Editing a nanobody against a family 25 carbohydrate-binding domain

The target is a family 25 carbohydrate-binding domain from Pelotomaculum: MYNQGWSDQQRGVQVKALNPQASDITVYYTGLLNKAGATQVFLHAGFGDPKHWSITEDYRMQRTPEGWKKSFNMEDHTVSFCFRDSGNNWDNNNGNNWTYRIT

The starting binder is a nanobody: QVQLVESGGGLVQAGGSLRLSCAASGSISIFDRMGWYRQAPGKQREVVATSKKDGGTLYADSVKGRFTISRDNDKNTVDLQMNNLKPEDTADYYCRAVQSISGGRSIIYWGQGTQVTVSS

Computed backbone of the complex, before any changes:
Amino acid sequence: MYNQGWSDQQRGVQVKALNPQASDITVYYTGLLNKAGATQVFLHAGFGDPKHWSITEDYRMQRTPEGWKKSFNMEDHTVSFCFRDSGNNWDNNNGNNWTYRIT
Amino acid sequence: QVQLVESGGGLVQAGGSLRLSCAASGSISIFDRMGWYRQAPGKQREVVATSKKDGGTLYADSVKGRFTISRDNDKNTVDLQMNNLKPEDTADYYCRAVQSISGGRSIIYWGQGTQVTVSS
């Protein structure tokens, strides 16, 4: 019902929808890679079924004073994602990833 | 206002090929992405292939190795070459273009669709 987004404050991840239809969203990241001082963070996203990523993107995130952000268009009704730095260190929520779904 | 028009759909036997074309009424250079989506009867519309402005391409796993997306900036078209077609490829195929604007927002353009039927 609400396509506004959600927050995982413990792990430093927030999703905000940029419109009521959530056709564009912003992901904010302040988690483990940011706390470790990463100079580049990438949002690795898979659209579609969380267990069968059909379209994947590797977005370079924009640095902010608080951490990192990336706005993008929802290619499908569901996006699953995690983060990596330039050194191939990953923050994937202990293998669970994060998921946002348009309702 | 840019319009997208698909063509090239039709009836084809399994194992055959079709080439879909999406013609834009203006320059496609304004689009961050153009791609092809499909919707089979009773199912949600799904992404098939995306062509990014920087030259990158993305494919759904179900079509990798069989479908090829290509841009022609001079003709303002995005084509989808579909080879080794299967009955499960039967769907309405839609062209979609994404134009990024300020604030992280996008304008989304859709074509009217072209029907592809793959008989067994």

The target site combines strand residues (Asp24, Ile55 to Glu57, Tyr59, Phe72 and Asn73) with loop residues (Leu18, Asn19, Ser23, His52, Ser54 and Met74 to His77). Numbering runs sequentially along each chain and follows no antibody scheme. All structures and binding outcomes here are computed, not measured. Each candidate is made from the best design so far, the incumbent, and compared with it.

Candidate 1. The edit is Ser100→Tyr in the binder's CDR3. The starting design has no reliable pose, so the serine has no known partner. The model predicts a large boost in affinity. A pose emerges in which Tyr100 grazes target Asn73. An aromatic ring offers more packing surface than serine, although so light a contact hardly explains the gain. This candidate becomes the incumbent.

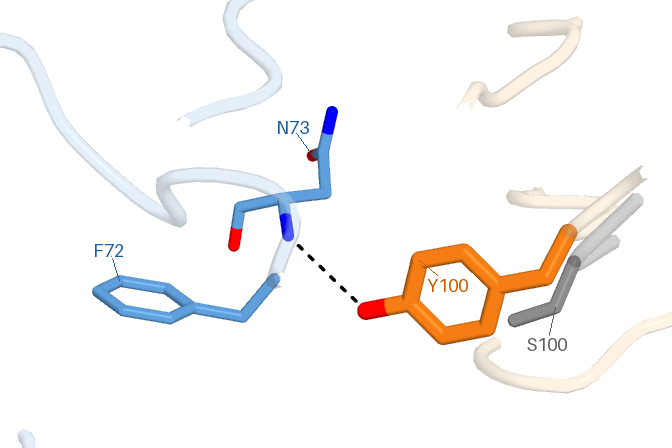
Ser100→Tyr beside target Phe72 and Asn73, with the old side chain in gray, the new one in orange and target residues in blue. In every panel, a dashed line is a polar contact in that particular model; the description keeps to bonds found in a majority of the models.

Candidate 2. Leu58→His alters a CDR2 residue that packs against target Ile55 and Glu57. The candidate likely binds far more loosely than the incumbent. It has no dependable pose, suggesting that the more polar histidine cannot replace leucine's packing in this background.

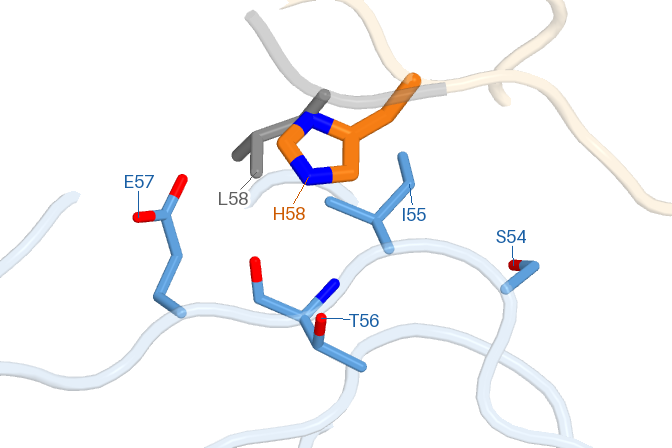
Leu58→His with target Ser54, Ile55, Thr56 and Glu57.

Candidate 3. Leu58→Asp is joined by Gly104→Ser and Ile108→Tyr in CDR3. Leu58 rests on target Ile55 and Glu57, Gly104 skims Leu18, Asp24 and Ser71, and Ile108 lies against Ala22. The edits are predicted to hurt binding badly. The model cannot place the binder with confidence. A carboxylate beside target Glu57 may be repelled, but any of the edits could be responsible.

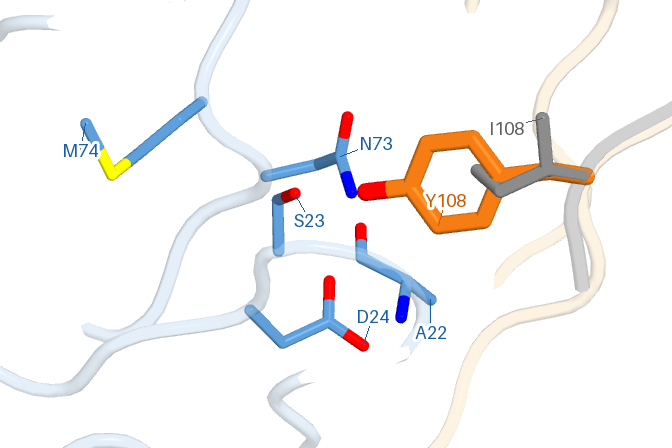
Ile108→Tyr, overlaid on the earlier design's pose, with target Ala22, Ser23, Asp24, Asn73 and Met74.

Candidate 4. Gly104→Asp, Arg105→Asn and Ser106→Asn rewrite a stretch of CDR3. Gly104 lightly touches the target, Arg105 packs on target Leu18 and hydrogen-bonds to its backbone, and Ser106 hydrogen-bonds to Asn19 and Asp24. The computed outcome is a heavy loss. No convincing pose remains. The edits may both disrupt these bonds and bring a negative charge too near target Asp24.

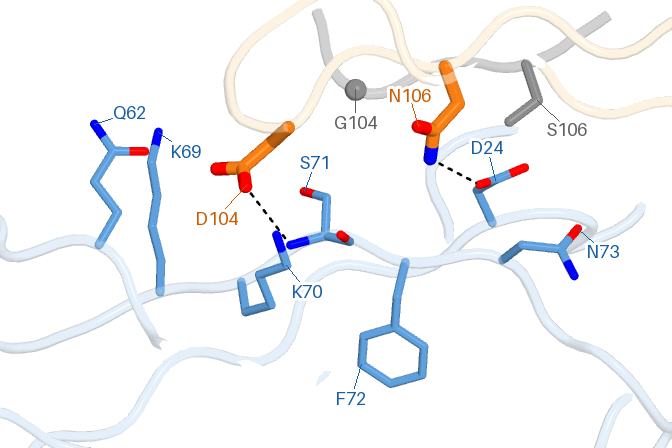
Ser106→Asn and Gly104→Asp near target Asp24 and Lys69 to Asn73.

Candidate 5. The edits are Arg33→Ile in CDR1, Leu58→His and Arg105→Pro. Arg33 forms salt bridges with target Glu57 and Glu75, Leu58 packs on Ile55 and Glu57, and Arg105 holds Leu18. In the model, the combination appears to improve binding. Ile33 packs on target Glu75, His58 packs on Ile55 and hydrogen-bonds to the Thr56 backbone, and Pro105 rests on Leu18 and Asn19. Binder Tyr37, Thr50 and Arg96 lose polar contacts with Glu75.

Packing may be worth more here than the salt bridges, and proline may stiffen CDR3. Since His58 alone fares poorly, its value evidently depends on one or both accompanying edits. All three are carried forward.

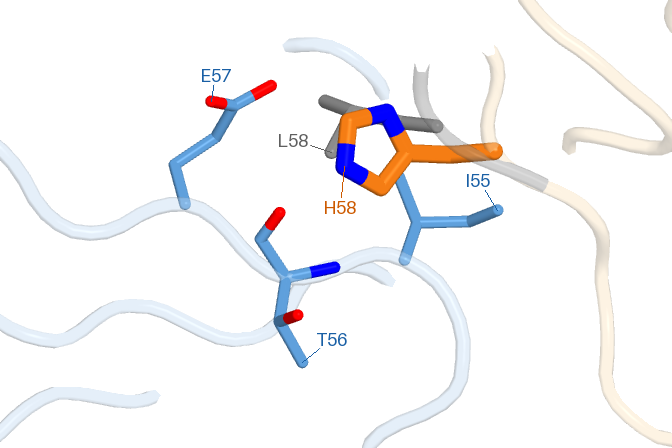
Leu58→His with target Ile55, Thr56 and Glu57.

Candidate 6. Ile108→His replaces a residue that now brushes target Ser23 and Asn73. The edit is predicted to leave the binder much worse at binding. The pose becomes uncertain, perhaps because this spot suits a branched aliphatic group better than a polar ring.

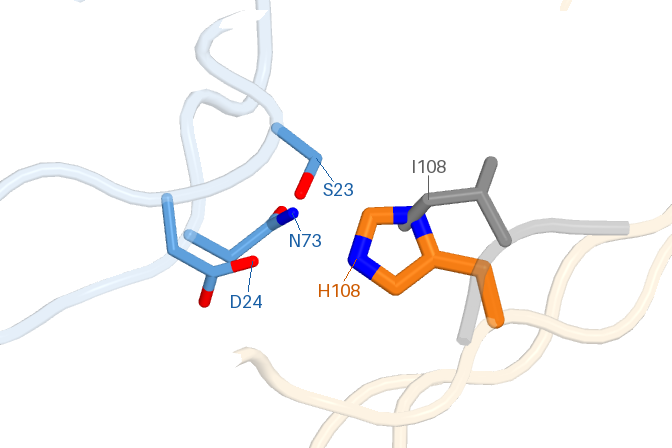
Ile108→His with target Ser23, Asp24 and Asn73.

Candidate 7. Arg96→Asn, Pro105→Tyr and Ser106→His all fall in CDR3. Arg96 hydrogen-bonds to target Asn73 and the Met74 backbone, Pro105 packs on Leu18 and Asn19, and Ser106 bonds to Asp24. According to the model, affinity probably falls sharply. No trustworthy pose is found. Asparagine may lack arginine's reach, and the larger rings may crowd the loop.

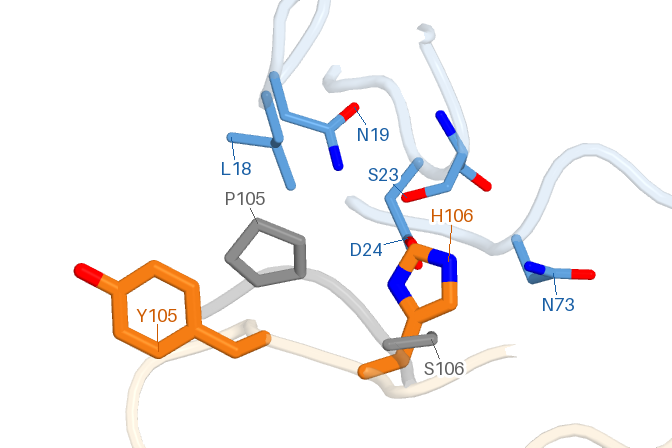
Pro105→Tyr and Ser106→His, overlaid on the earlier design's pose, with target Leu18, Asn19, Ser23, Asp24 and Asn73.

Candidate 8. Ile30→Thr changes a CDR1 residue with no lasting target contact. Predicted binding is looser than the incumbent's. Thr30 also makes no persistent contact, yet binder Tyr100 loses its packing on target Asn73. The effect is presumably indirect.

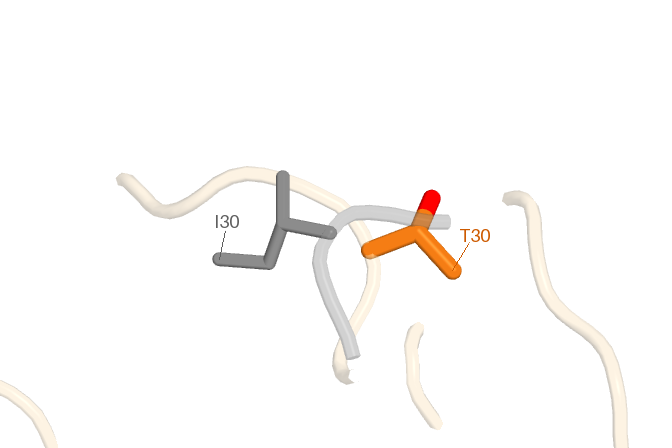
Ile30→Thr, with no target residue near enough to draw.

Candidate 9. Tyr100→Leu and Ser106→Thr replace the ring on target Asn73 and the serine bonded to Asp24. The pair is computed to do severe harm to binding. The binder has no settled placement. Leucine lacks the flat aromatic face and threonine adds a methyl group at a close contact, so either could matter.

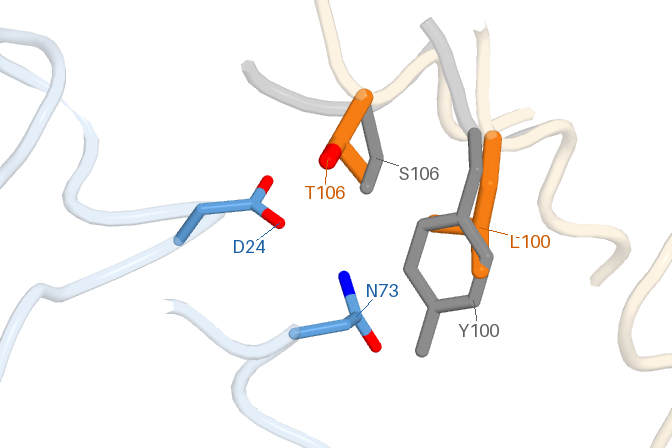
Ser106→Thr and Tyr100→Leu, overlaid on the earlier design's pose, with target Asp24 and Asn73.

Candidate 10. Ser29→Phe in CDR1 accompanies Ser102→Gly in CDR3. Neither serine touches the target consistently. Against the incumbent, the predicted result is a large loss. The model no longer settles on a pose. Contacts do not explain this, though altered loop shape might.

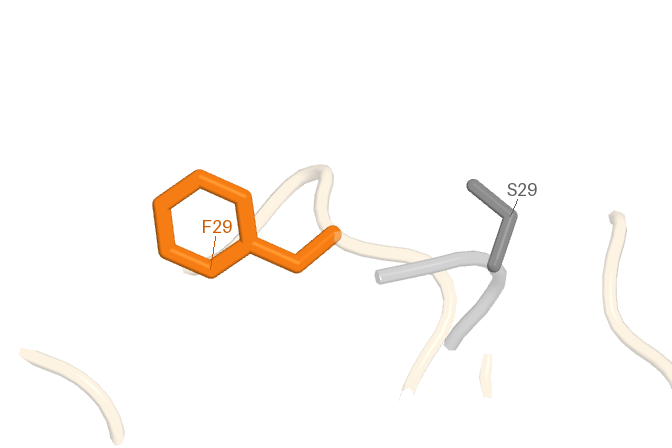
Ser29→Phe, overlaid on the earlier design's pose, with no target residue near enough to draw.

Candidate 11. Ile28→Thr alters another CDR1 residue without a regular target partner. The edit appears to compromise modelled binding severely. No reliable pose survives. Direct contacts offer no reason, but the isoleucine may support the loop's fold.

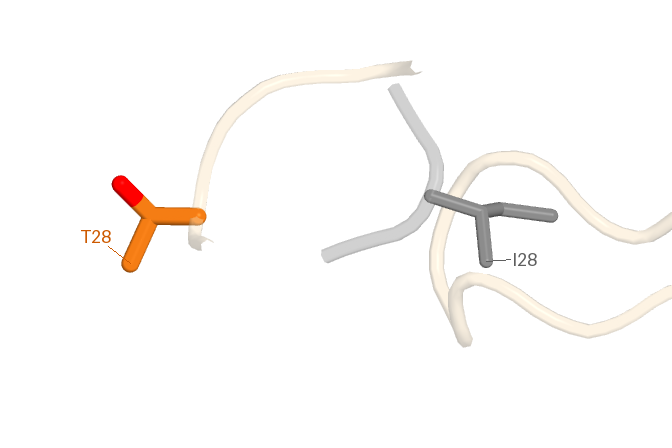
Ile28→Thr, overlaid on the earlier design's pose, with no target residue near enough to draw.

Candidate 12. Ile33→Arg and His58→Leu restore starting residues, alongside Pro105→Leu. Ile33 packs on target Glu75, His58 engages Ile55 and Thr56, and Pro105 covers Leu18 and Asn19. In this model, the candidate is a far poorer binder. Arg33 regains its salt bridges, and binder Tyr37 and Arg96 recover polar contacts with target Glu75. However, Leu58 packs without bonding to Thr56, Leu105 reaches only Leu18, and Tyr100 slips off Asn73. The added charge pairs apparently do not make up for these losses.

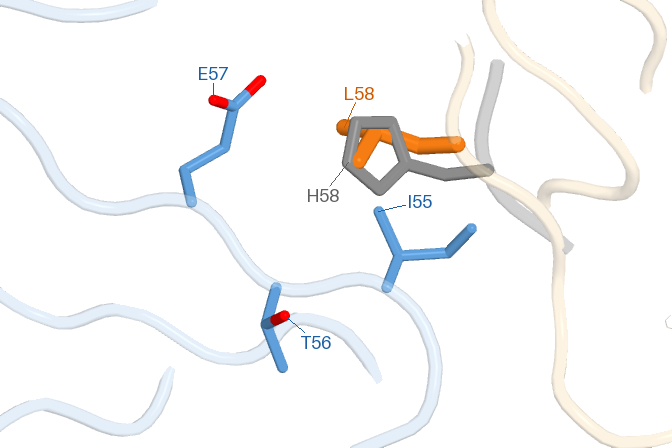
His58→Leu with target Ile55, Thr56 and Glu57.

Candidate 13. His58→Tyr enlarges the ring that packs on target Ile55 and bonds to the Thr56 backbone. The model indicates that this probably lowers affinity. Tyr58 packs on Ser54 and Ile55 and bonds to the Ser54 backbone instead. Binder Asp61 and Ser106 gain hydrogen bonds, but Tyr37, Val47 and Asp61 lose packing on target Glu75, Asp76 and Ser54, respectively. The longer side chain seems to shift the neighboring framework.

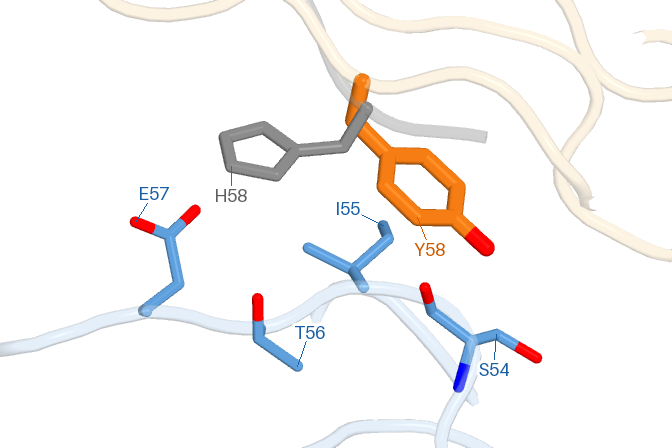
His58→Tyr with target Ser54, Ile55, Thr56 and Glu57.

Candidate 14. Lys52→Leu in CDR2 comes with Arg96→Asn and Tyr100→Gly. Lys52 forms salt bridges with target Glu57 and Glu75, Arg96 bonds to Asn73 and Met74, and Tyr100 packs on Asn73. Binding is expected to be much looser. The pose is unresolved, plausibly because two positive charges facing an acidic surface disappear along with the ring.

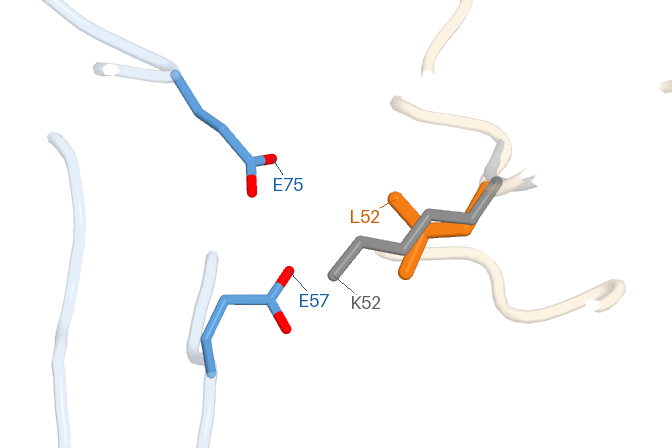
Lys52→Leu, overlaid on the earlier design's pose, with target Glu57 and Glu75.

Candidate 15. Arg96→Ser and Tyr100→Phe alter two residues that meet target Asn73, by hydrogen bonding and packing respectively. They are predicted to hurt binding greatly. No clear pose results. Phenylalanine keeps the ring, so the shortened residue 96 is a natural suspect, though the missing tyrosine hydroxyl could also matter.

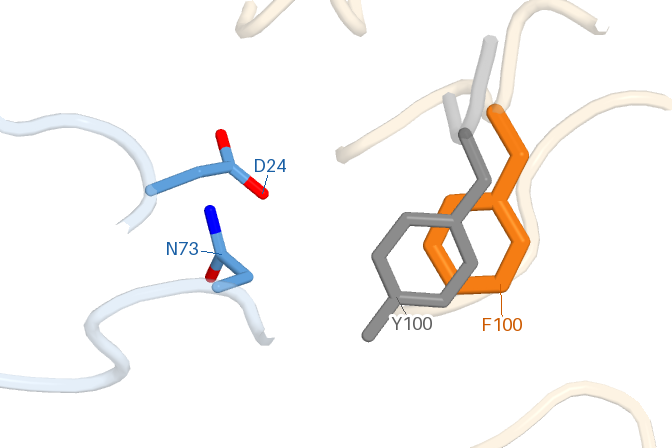
Tyr100→Phe, overlaid on the earlier design's pose, with target Asp24 and Asn73.

Candidate 16. Thr50→Ala trims a CDR2 residue that grazes target Glu75, while Val98→Leu extends a CDR3 residue packed on Asn73. The modelled outcome is a major loss. The binder adopts a different pose, in which neither new residue keeps a target contact. Leucine may be too long for the original fit, but its effect is not isolated.

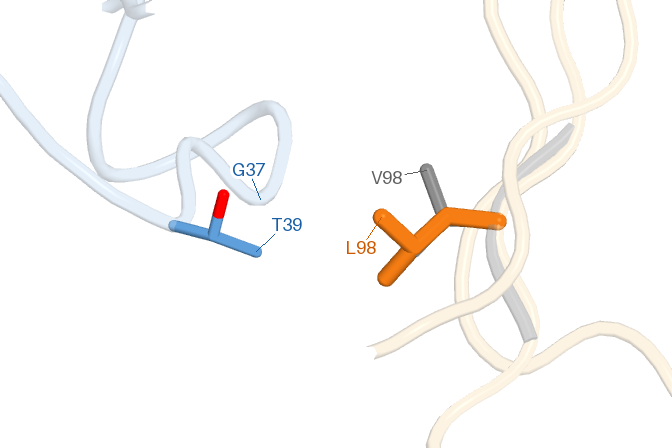
Val98→Leu, with the old binder overlaid on the new pose, near target Gly37 and Thr39.

Candidate 17. Arg96→Tyr, Val98→Ser and Tyr100→Gln replace three residues converging on target Asn73. The edits appear to weaken predicted binding drastically. The model finds no secure placement, probably because both the packing and the hydrogen bonding around Asn73 are disturbed.

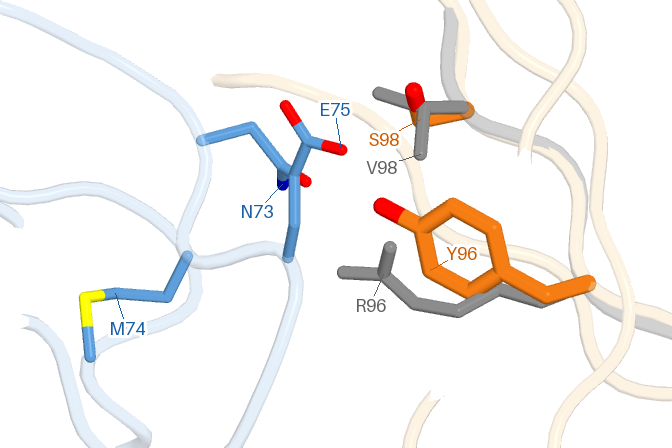
Arg96→Tyr and Val98→Ser, overlaid on the earlier design's pose, with target Asn73, Met74 and Glu75.

Candidate 18. Ile33→Arg is paired with Tyr59→Met in the binder's CDR2. Ile33 packs on target Glu75, and binder Tyr59 lightly touches Ser54 and Ile55. The model leaves this candidate worse at binding. Met59 keeps the light contacts, and Arg33 again bridges to Glu57 and Glu75. Arginine may be redundant beside binder Lys52, although methionine could share the blame.

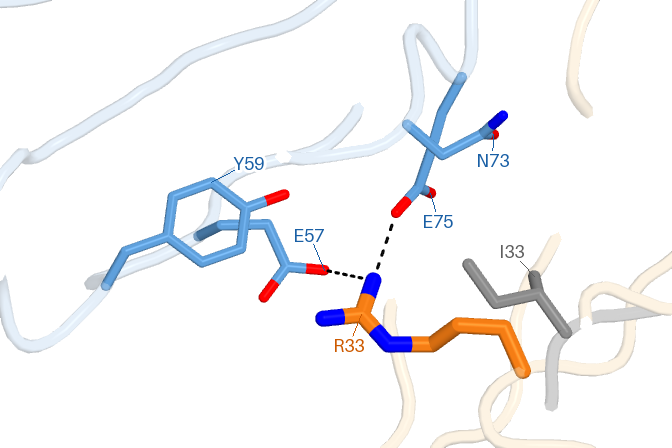
Ile33→Arg with target Glu57, Tyr59, Asn73 and Glu75.

Candidate 19. The edits are Ile30→Thr and Ile108→Val. Ile30 has no stable target contact, and Ile108 brushes target Ser23 and Asn73. By the model's estimate, the pair probably raises affinity. Thr30 remains without a partner, and Val108 grazes only Asn73. Binder Lys52 gains packing on target Glu57, His58 adds a hydrogen bond to Thr56, and Ser106 adds one to Asn73, while Asp61 loses packing on Ser54. Since Thr30 alone is unfavorable, valine makes the difference in this background, perhaps by letting CDR3 settle closer. Both edits are kept.

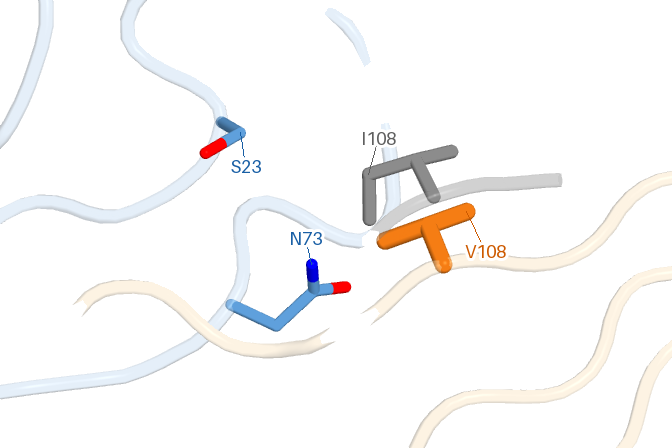
Ile108→Val with target Ser23 and Asn73.

Candidate 19 is the best design overall, with a confidently modelled interface and far better predicted binding than the start. It carries Thr30, Ile33, His58, Tyr100, Pro105 and Val108: QVQLVESGGGLVQAGGSLRLSCAASGSISTFDIMGWYRQAPGKQREVVATSKKDGGTHYADSVKGRFTISRDNDKNTVDLQMNNLKPEDTADYYCRAVQYISGGPSIVYWGQGTQVTVSS

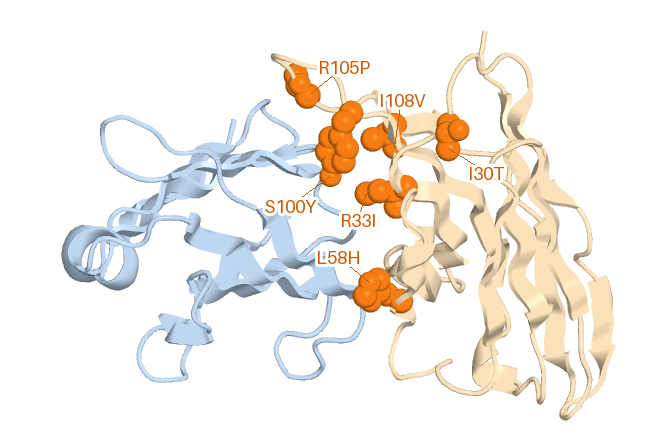
The final complex, with the target pale blue, the binder pale orange and side chains that differ from the start as orange spheres.

The predictions favor a CDR3 that surrounds target Asn73. Binder Arg96 supplies a long hydrogen-bond donor to Asn73 and the Met74 backbone, and Val98 provides compact packing. Tyr100 packs on Phe72 and Asn73 and bonds to the Asn73 backbone. The small, polar Ser106 links Asp24 and Asn73, Pro105 rests on Asn19, and a small aliphatic residue suits position 108.

At target Glu57 and Glu75, the predictions favor a positive charge from binder Lys52, with nonpolar Ile33 packing alongside. In that setting, His58 both packs and hydrogen-bonds along the target's Ile55 to Thr56 strand, next to a backbone bond from binder Tyr59 to Ser54. The binder's framework completes the interface, with Tyr37 on target Glu75, Gln44 on His77, Val47 on Ile55 and Asp76, and Asp61 on His52.

The model disfavors rings at binder position 108, tyrosine at 58, threonine at 28, and combinations that restore Arg33, enlarge Ser106 or replace Arg96 or Tyr100. Many of these preferences rest on grouped edits and remain tentative. Extra salt bridges do not guarantee better predicted binding, and loop residues away from the target cannot be assumed free to change.